The site on cytochrome c553 from Parvibacter caecicola poses a mixed chemical problem: a binder must cover hydrophobic side chains set among charged helical residues while satisfying the exposed backbone of a loop. An antibody Fv was varied against this surface, with each variant built on the current lead. All structures and outcomes were computed predictions, and none was measured.

Target: MLITCRRCGRVHALGSCAVPEKPRRYARSEARAFRSSALWQRTAEEVRALDGNTCVVCMERDGAVNDRRLQVHHLDPLSETGTSCPSATDAARLATLCERCHEQAGRGDFSKEQLLEWMAAHRARFR

Starting Fv: VH: QVQLVQSGAEVKKPGSSVKVSCKASGGSFSNYAVSWVRQAPGQGLEWMGGIIPRFGITNYAQKFQGRVTITADESTSTAYMELSSLRSEDTAVYYCARPSGKVTGYGLDVWGKGTTVTVSS VL: QSVLTQPPSVSAAPGQKVTISCSGSSSNIGSNAVSWYQQLPGTAPKLLIYDNNKRPSGIPDRFSGSKSGTSATLGITGLQTGDEADYYCGTLDFDGGPQRVFGGGTKLTVL

Backbone model:
């Protein structure tokens, strides 16, 4: 059976991923190193620009412009996908959030589906 | 506490335009979306559109697209709504409203007192 | 005509409980936070409930809100004659782009 692999993002047979599966503990240290990379810094800058350098959730849920303490949130957590997964740098799976809304997203205060709708609406404002 | 002060009542003829003002005081203006909501006599609330003053970005209800223009002046902390090609059905109280920043979920917790616009021949 | 459907009127005696429903769709109530507004005769609307079930400062706890699926409900207990007003639900609707929508309103009569 062919699947879209969450670890590498490619289509291959179940259990045949060339990228080794890593324990969750080790993925956190790789995530920190990844976020320091030049690739990530360029990706994060692009995503912030797509989002108008403002928090998506503050604007679309709450009606407020918030441009402070912005972080770029992975809809697909690096602890689950690893840093080599295509989603790690895919702007369609990344959102600019303030620190508070990033924490809310991490604890599940709103669904990924809801965040995707807010992202689309927010980015449409800045085209 | 942010407050919204609206311009006074207007009597207009069909085919003309009206421009209602909404001045904010006592809080940040530029970072909060301002909505315009009208209410015809005996009728419900009807959202007309809104603006994000910091960016000048507007969106309009489809019913009013082409007849309404919403603007903001950051230097005076004032939002404006202009409705053109007036008809008798546009007779209503026009409110501005916005979040205060103290609530979430886009709750409109700050309202102006309304501006009565009467359209009659 | 309203995207959000409310009963046109409800009534109950002082001290009793009433609920007001607000029915929508997946593009509005199903996806977005619901707010409720009270409009006393001759006044501007006032935010009563935000974020589905939260009360602003100054709103007594006899006012409550809930949301399930594509529907929301305002509950009012211990009815007082001063609660006689029009009540509106409101939310965002993303069908055709982000719009703010209101229900048609419910007139509460306290008899």
């Amino acid at each position: 059976m062919l699947i879209t692999c969450r670890r590498c993002g490619r289509v291959h047979a179940l259990g045949s991923c060339a990228v080794p599966e890593k324990p969750r503990r080790y993925a956190r240290s790789e995530a920190r190193a990844f976020r320091s990379s030049a690739l990530w810094q360029r990706t994060a800058e692009e995503v912030r620009a797509l989002d108008g350098n403002t928090c998506v959730v503050c604007m679309e849920r709450d009606g407020a412009v918030n441009d402070r303490r912005l972080q770029v949130h992975h809809l697909d957590p690096l602890s689950e996908t690893g840093t080599s997964c295509p989603s790690a740098t895919d702007a369609a799976r990344l959102a600019t959030l303030c620190e508070r809304c990033h924490e809310q997203a991490g604890r599940g205060d709103f669904s990924k589906e809801q965040l995707l709708e807010w992202m689309a609406a927010h980015r449409a404002r800045f085209r | 506490q942010v407050q919204l002060v609206q311009s006074g009542a207007e009597v207009k003829k069909p085919g003309s335009s009206v421009k209602v003002s909404c001045k904010a005081s006592g809080g940040s203006f530029s970072n909060y979306a301002v909505s315009w909501v009208r209410q015809a006599p005996g009728q419900g609330l009807e959202w007309m559109g809104g603006i994000i003053p910091r960016f000048g970005i507007t969106n309009y209800a489809q019913k009013f697209q082409g007849r309404v223009t919403i603007t903001a002046d950051e230097s005076t902390s004032t939002a404006y709504m202009e409705l053109s090609s007036l008809r008798s059905e546009d007779t209503a109280v026009y409110y501005c409203a916005r979040p205060s920043g103290k609530v979430t979920g886009y709750g409109l917790d700050v309202w102006g007192k309304g501006t009565t616009v009467t359209v009659s021949s | 005509q309203s995207v959000l459907t409310q009963p046109p009127s409800v009534s109950a005696a002082p001290g009793q409980k009433v609920t007001i429903s607000c029915s929508g769709s997946s593009s509005n109530i199903g996806s977005n936070a619901v707010s409720w507004y009270q409009q006393l005769p001759g006044t501007a609307p006032k935010l009563l409930i935000y974020d589905n079930n939260k009360r602003p400062s100054g709103i007594p706890d006899r006012f409550s809100g809930s949301k399930s699926g594509t529907s929301a409900t305002l509950g009012i207990t211990g009815l007082q004659t001063g609660d006689e007003a029009d009540y509106y639900c409101g939310t965002l609707d993303f069908d055709g782009g982000p719009q703010r929508v209101f229900g048609g309103g419910t007139k509460l009569t306290v008899l």

Residues are numbered sequentially along each chain.

## Variant 1

Heavy-chain isoleucine 52 was swapped to valine and threonine 104 to serine. Ile52 had rested against target Met59 and Arg125, and Thr104 against Asp62. When the pair was modeled, the complex was greatly destabilized. Val52 reached only Met59, and Ser104 merely grazed the target, suggesting that the smaller side chains loosened the fit.

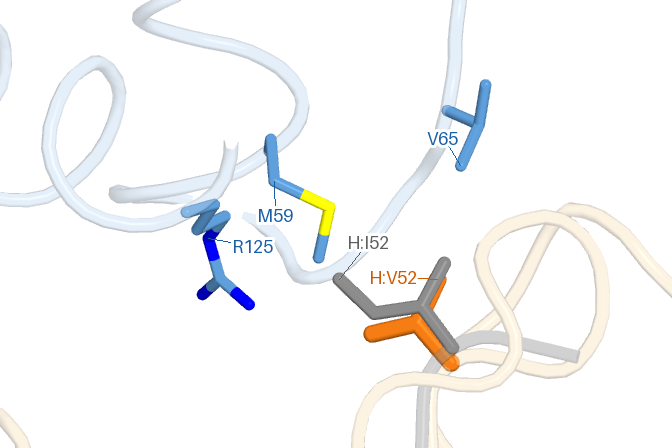
Heavy-chain isoleucine 52 (gray) to valine (orange), with target Met59, Val65 and Arg125 in blue. The close-ups each come from a single predicted structure, whose polar contacts are dashed; the text counts only contacts that most of the models share.

## Variant 2

Heavy-chain proline 99, which touched target Gly63, became tyrosine, and threonine 104, beside target Asp62, became arginine. With these swaps, binding was presumably much reduced. No reliable pose emerged, though a bulky ring may have crowded the target loop.

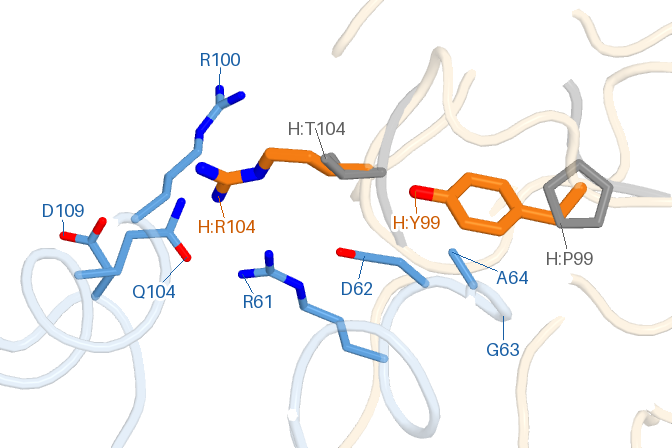
Heavy-chain proline 99 to tyrosine and threonine 104 to arginine, overlaid on the earlier pose near target Asp62 and Gly63.

## Variant 3

Light-chain serine 31 went to threonine and asparagine 32 to glutamine. Both had only brushed the target helix around Gln114. Predicted binding came out stronger than for the current lead, and both swaps were kept. Thr31 remained peripheral, while Gln32 hydrogen-bonded to target Gln114, Glu117 and Trp118. Its extra methylene plausibly brought the amide within reach, although this swap was not tested alone.

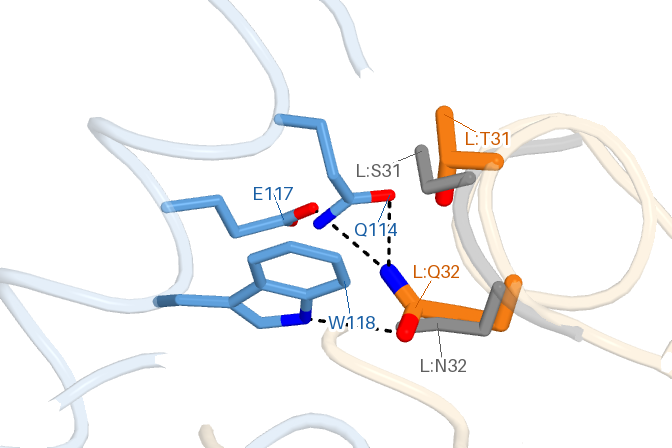
Light-chain serine 31 to threonine and asparagine 32 to glutamine, with target Gln114, Glu117 and Trp118.

## Variant 4

Heavy-chain isoleucine 57, lying against target Arg125 and Phe126, was swapped to phenylalanine. This variant was predicted to bind more favorably and became the current lead. The ring kept both partners and added target Met59, probably filling the hydrophobic patch better. Heavy-chain Phe55 also reached Met59, and heavy-chain Asn59 hydrogen-bonded to Arg125, though some contacts lapsed, including that of light-chain Gln32 with target Gln114.

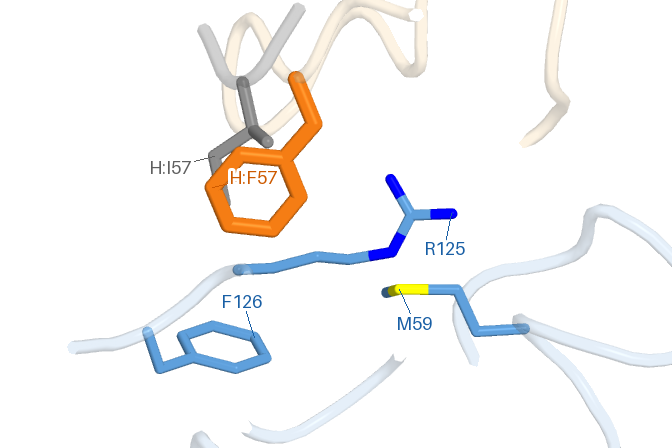
Heavy-chain isoleucine 57 to phenylalanine, with target Met59, Arg125 and Phe126.

## Variant 5

Heavy-chain phenylalanine 57 to aspartate and threonine 104 to tyrosine accompanied light-chain threonine 31 to asparagine. The originals had contacted the target's hydrophobic patch, Asp62 and Gln114, respectively. The variant lost predicted affinity. Asp57 formed a salt bridge with target Arg125, Tyr104 added Arg61, and Asn31 bonded to Glu117, but these gains apparently could not replace the aromatic packing.

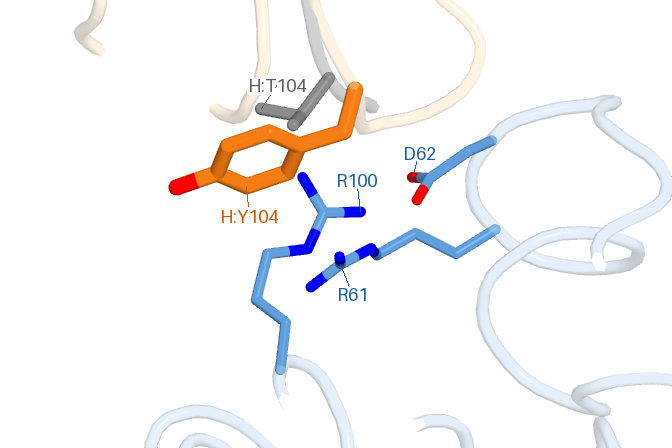
Heavy-chain threonine 104 to tyrosine, with target Arg61, Asp62 and Arg100.

## Variant 6

The heavy-chain swaps were isoleucine 52 to tryptophan, glycine 105 to valine and tyrosine 106 to phenylalanine, at positions touching target Met59, Asp62 and Arg61, respectively. When they were modeled, the complex was essentially unaffected, and the lead stood. Trp52 added target Arg125, Val105 traded a backbone hydrogen bond for contact with Arg61, and Phe106 bonded to the Arg61 backbone. Gains and losses may have canceled.

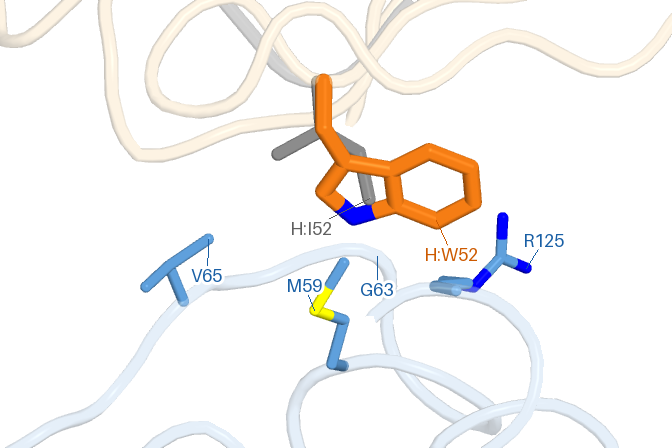
Heavy-chain isoleucine 52 to tryptophan, with target Met59 and Arg125.

## Variant 7

Heavy-chain tyrosine 32, against target Ala64, became isoleucine, and light-chain threonine 31, with a backbone hydrogen bond to target Gln114, became serine. With both applied, binding was presumably reduced. Ile32 still touched Ala64, whereas Ser31 lost the bond. These contacts did not establish which swap mattered.

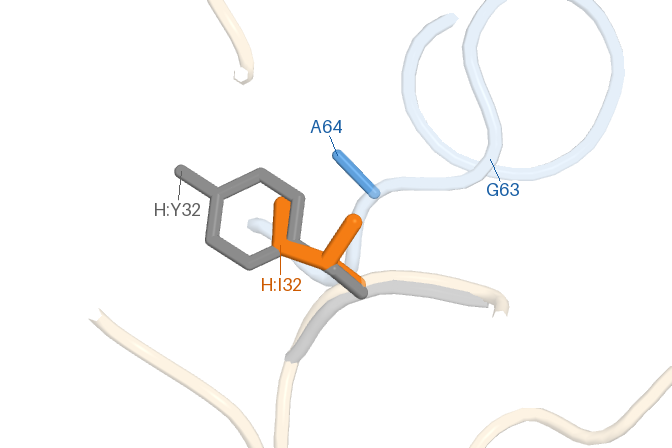
Heavy-chain tyrosine 32 to isoleucine, with target Gly63 and Ala64.

## Variant 8

Heavy-chain phenylalanine 55 went to threonine and phenylalanine 57 to leucine. Together the rings had covered target Thr54, Met59, Val65, Arg125 and Phe126. Computed binding came out far weaker than for the current lead. The Fv could not be placed with confidence, perhaps because smaller side chains left the patch poorly covered.

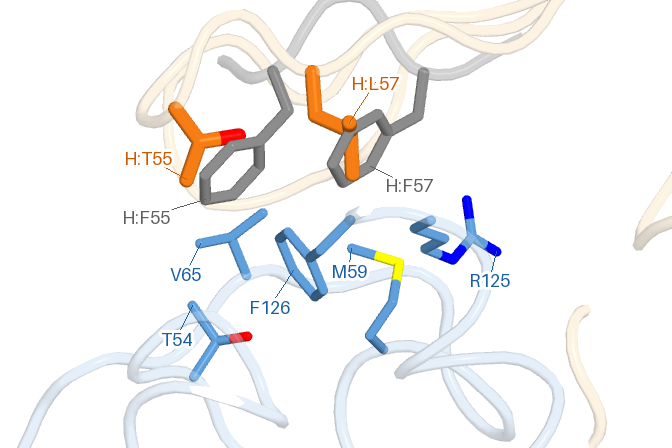
Heavy-chain phenylalanine 55 to threonine and phenylalanine 57 to leucine, with target Met59, Val65 and Phe126.

## Variant 9

Heavy-chain tyrosine 32, beside target Ala64, became phenylalanine, while over the hydrophobic patch phenylalanine 55 became serine and phenylalanine 57 became tyrosine. The variant was predicted to bind far less favorably than the current lead. Its pose was uncertain. Losing the Phe55 ring was a plausible cause shared with variant 8, but neither variant isolated it.

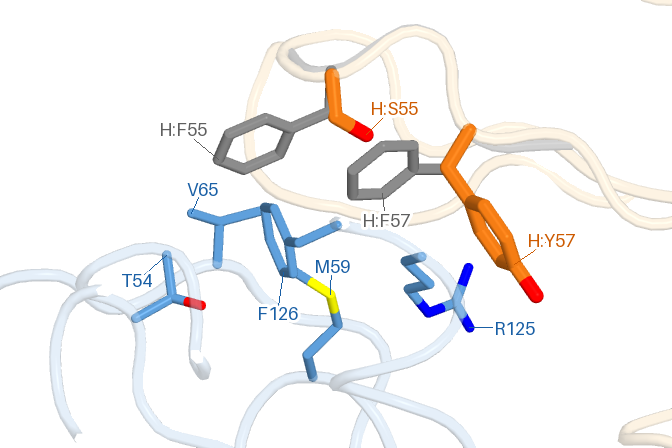
Heavy-chain phenylalanine 55 to serine and phenylalanine 57 to tyrosine, overlaid on the earlier pose near target Met59 and Phe126.

## Variant 10

Heavy-chain phenylalanine 57 to glycine and tyrosine 106 to methionine were combined with light-chain threonine 31 to alanine. The originals had met the target's hydrophobic patch, Arg61 and Gln114, respectively. The variant lost modeled affinity. Met106 spread along target Glu60 to Gly63, but Gly57 made no lasting contact and Ala31 hardly any. Uncovering the patch may have outweighed the gain.

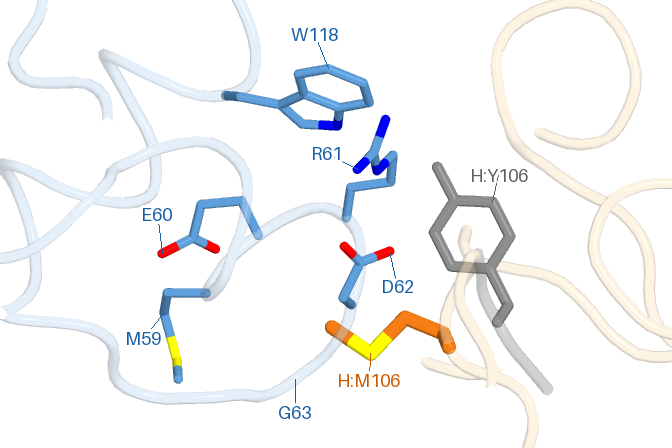
Heavy-chain tyrosine 106 to methionine, with target Glu60, Arg61, Asp62 and Gly63.

## Variant 11

Light-chain threonine 31, hydrogen-bonded to target Gln114, was swapped to serine alone. When this was modeled, the complex was about as stable, and the lead was retained. The backbone hydrogen bond persisted, so the methyl group appeared dispensable. This pointed to heavy-chain Ile32 as the likelier liability in variant 7.

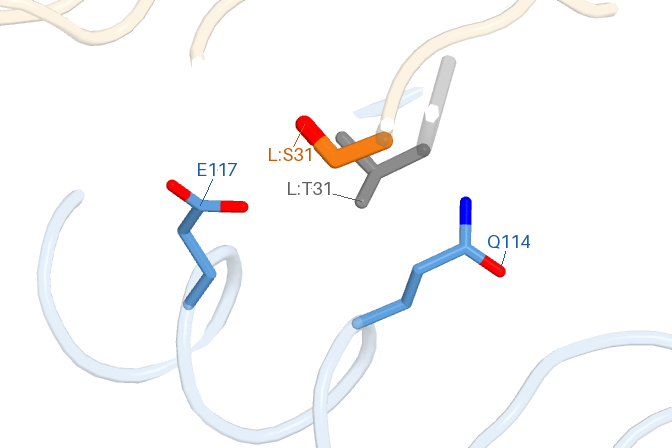
Light-chain threonine 31 to serine, with target Gln114 and Glu117.

## Variant 12

Heavy-chain threonine 104, against target Asp62, was swapped to arginine alone. Binding was presumably maintained, and the swap was not kept. Arg104 still touched Asp62 but approached target Arg61 and Arg100, whose like charges may have offset any benefit. This tolerance implicated heavy-chain Tyr99 in variant 2.

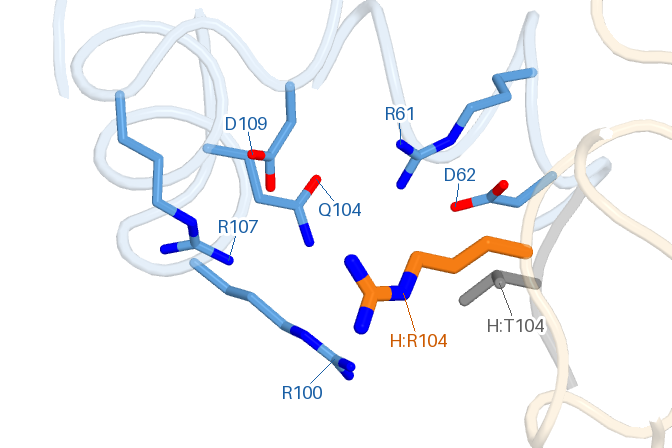
Heavy-chain threonine 104 to arginine, with target Arg61, Asp62 and Arg100.

## Variant 13

The heavy-chain swaps were asparagine 31 to tyrosine, phenylalanine 57 to tryptophan and tyrosine 106 to histidine. Asn31 had paired with the backbone of target Val65, Phe57 had covered the patch, and Tyr106 had touched Arg61. Predicted binding came out far weaker than for the current lead. No dependable pose was available to explain the loss.

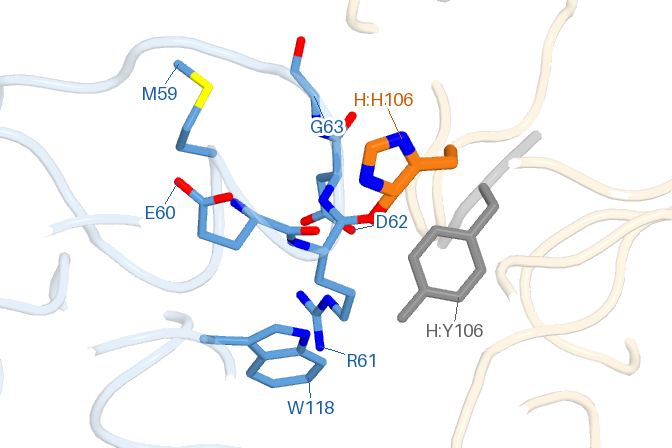
Heavy-chain tyrosine 106 to histidine, with target Arg61, Asp62 and Gly63.

## Variant 14

Light-chain threonine 31 went to serine, leucine 92 to serine and glycine 96 to proline. Thr31 had bonded to target Gln114, Leu92 had grazed Glu60, and Gly96 had no steady partner. The variant was computed to bind more favorably and became the current lead. None of the new residues engaged the target firmly. However, light-chain Phe94 gained target Glu60 and Ala121, and light-chain Gln32 regained Gln114, while heavy-chain Phe57 lost Met59. The benefit was probably indirect, perhaps through a reshaped CDR-L3 loop.

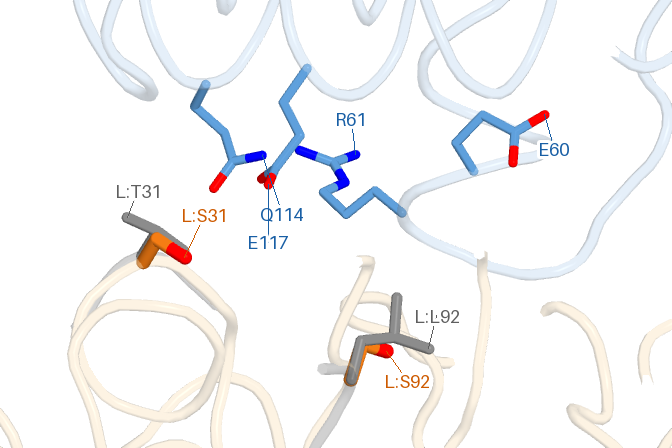
Light-chain threonine 31 to serine and leucine 92 to serine, with target Glu60, Gln114 and Glu117.

## Variant 15

Heavy-chain tyrosine 32 to proline and isoleucine 52 to valine accompanied light-chain phenylalanine 94 to leucine. Tyr32 had touched target Ala64, Ile52 had met Met59, and Phe94 had spanned Glu60, Glu117, Trp118 and Ala121. The variant lost much of its predicted affinity. Its placement was unresolved; reduced packing or backbone strain from proline could have contributed.

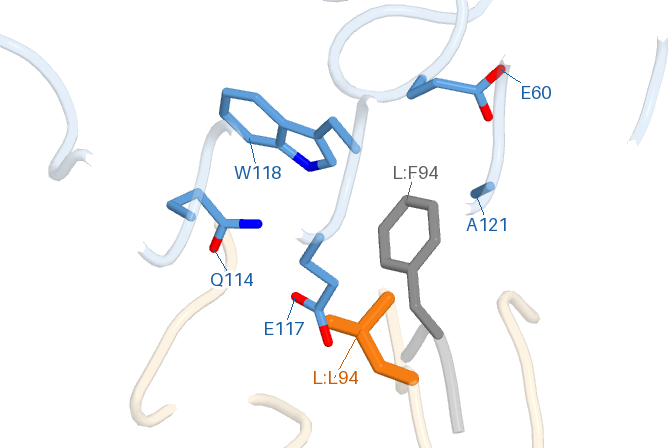
Light-chain phenylalanine 94 to leucine, overlaid on the earlier pose near target Glu60, Trp118 and Ala121.

## Variant 16

Heavy-chain asparagine 31 became leucine, isoleucine 52 became serine and tyrosine 106 became phenylalanine. They had contacted target Val65, Met59 and the stretch from Arg61 to Gly63, respectively. When the swaps were modeled, the complex was strongly destabilized, with no trustworthy pose. Phe106 had been tolerated in variant 6, so suspicion fell on the other two swaps.

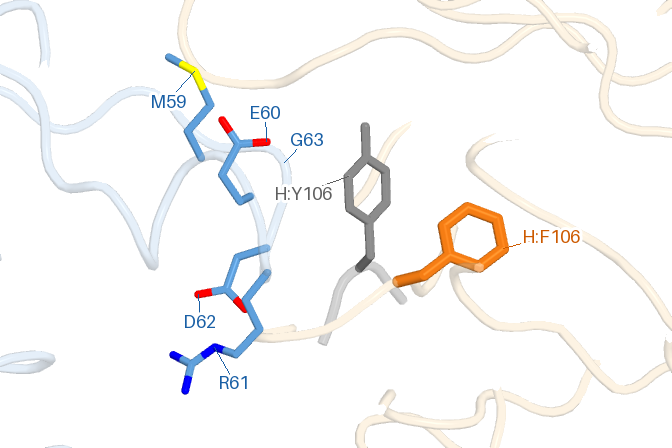
Heavy-chain tyrosine 106 to phenylalanine, overlaid on the earlier pose near target Arg61, Asp62 and Gly63.

## The resulting design

Variant 14 was the best overall, with a confidently modeled interface and far better predicted binding than the start. It carried heavy-chain Phe57 and light-chain Gln32, Ser92 and Pro96, with light-chain position 31 back at serine.

Final Fv: VH: QVQLVQSGAEVKKPGSSVKVSCKASGGSFSNYAVSWVRQAPGQGLEWMGGIIPRFGFTNYAQKFQGRVTITADESTSTAYMELSSLRSEDTAVYYCARPSGKVTGYGLDVWGKGTTVTVSS VL: QSVLTQPPSVSAAPGQKVTISCSGSSSNIGSQAVSWYQQLPGTAPKLLIYDNNKRPSGIPDRFSGSKSGTSATLGITGLQTGDEADYYCGTSDFDPGPQRVFGGGTKLTVL

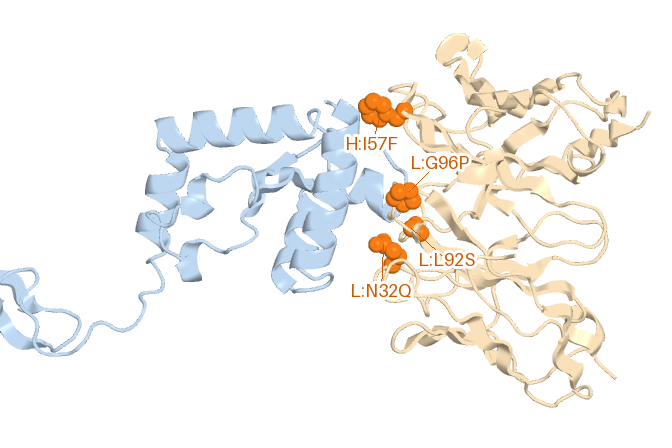
The final complex, with the target pale blue, the binder pale orange and side chains that differ from the start as orange spheres.

The predictions favored phenylalanines at heavy-chain 55 and 57, supported by a large hydrophobic residue at 52, over target Met59, Val65, Arg125 and Phe126. Heavy-chain Asn31, Ala33 and Tyr106 paired with the target backbone at Val65, Gly63 and Arg61, and heavy-chain Arg54 formed a salt bridge with target Asp67. In the light chain, the favored design offered a long amide at 32 to target Gln114, Glu117 and Trp118, and an aromatic ring at 94 beside Trp118 and Ala121.

Serine or threonine served at light-chain 31, and heavy-chain 104 tolerated arginine. The predictions disfavored variants that shrank heavy-chain 52, 55 or 57, traded packing at 57 for charge, removed the aromatic ring at heavy-chain 32, or put tyrosine at heavy-chain 99, although these warnings rested on combined swaps.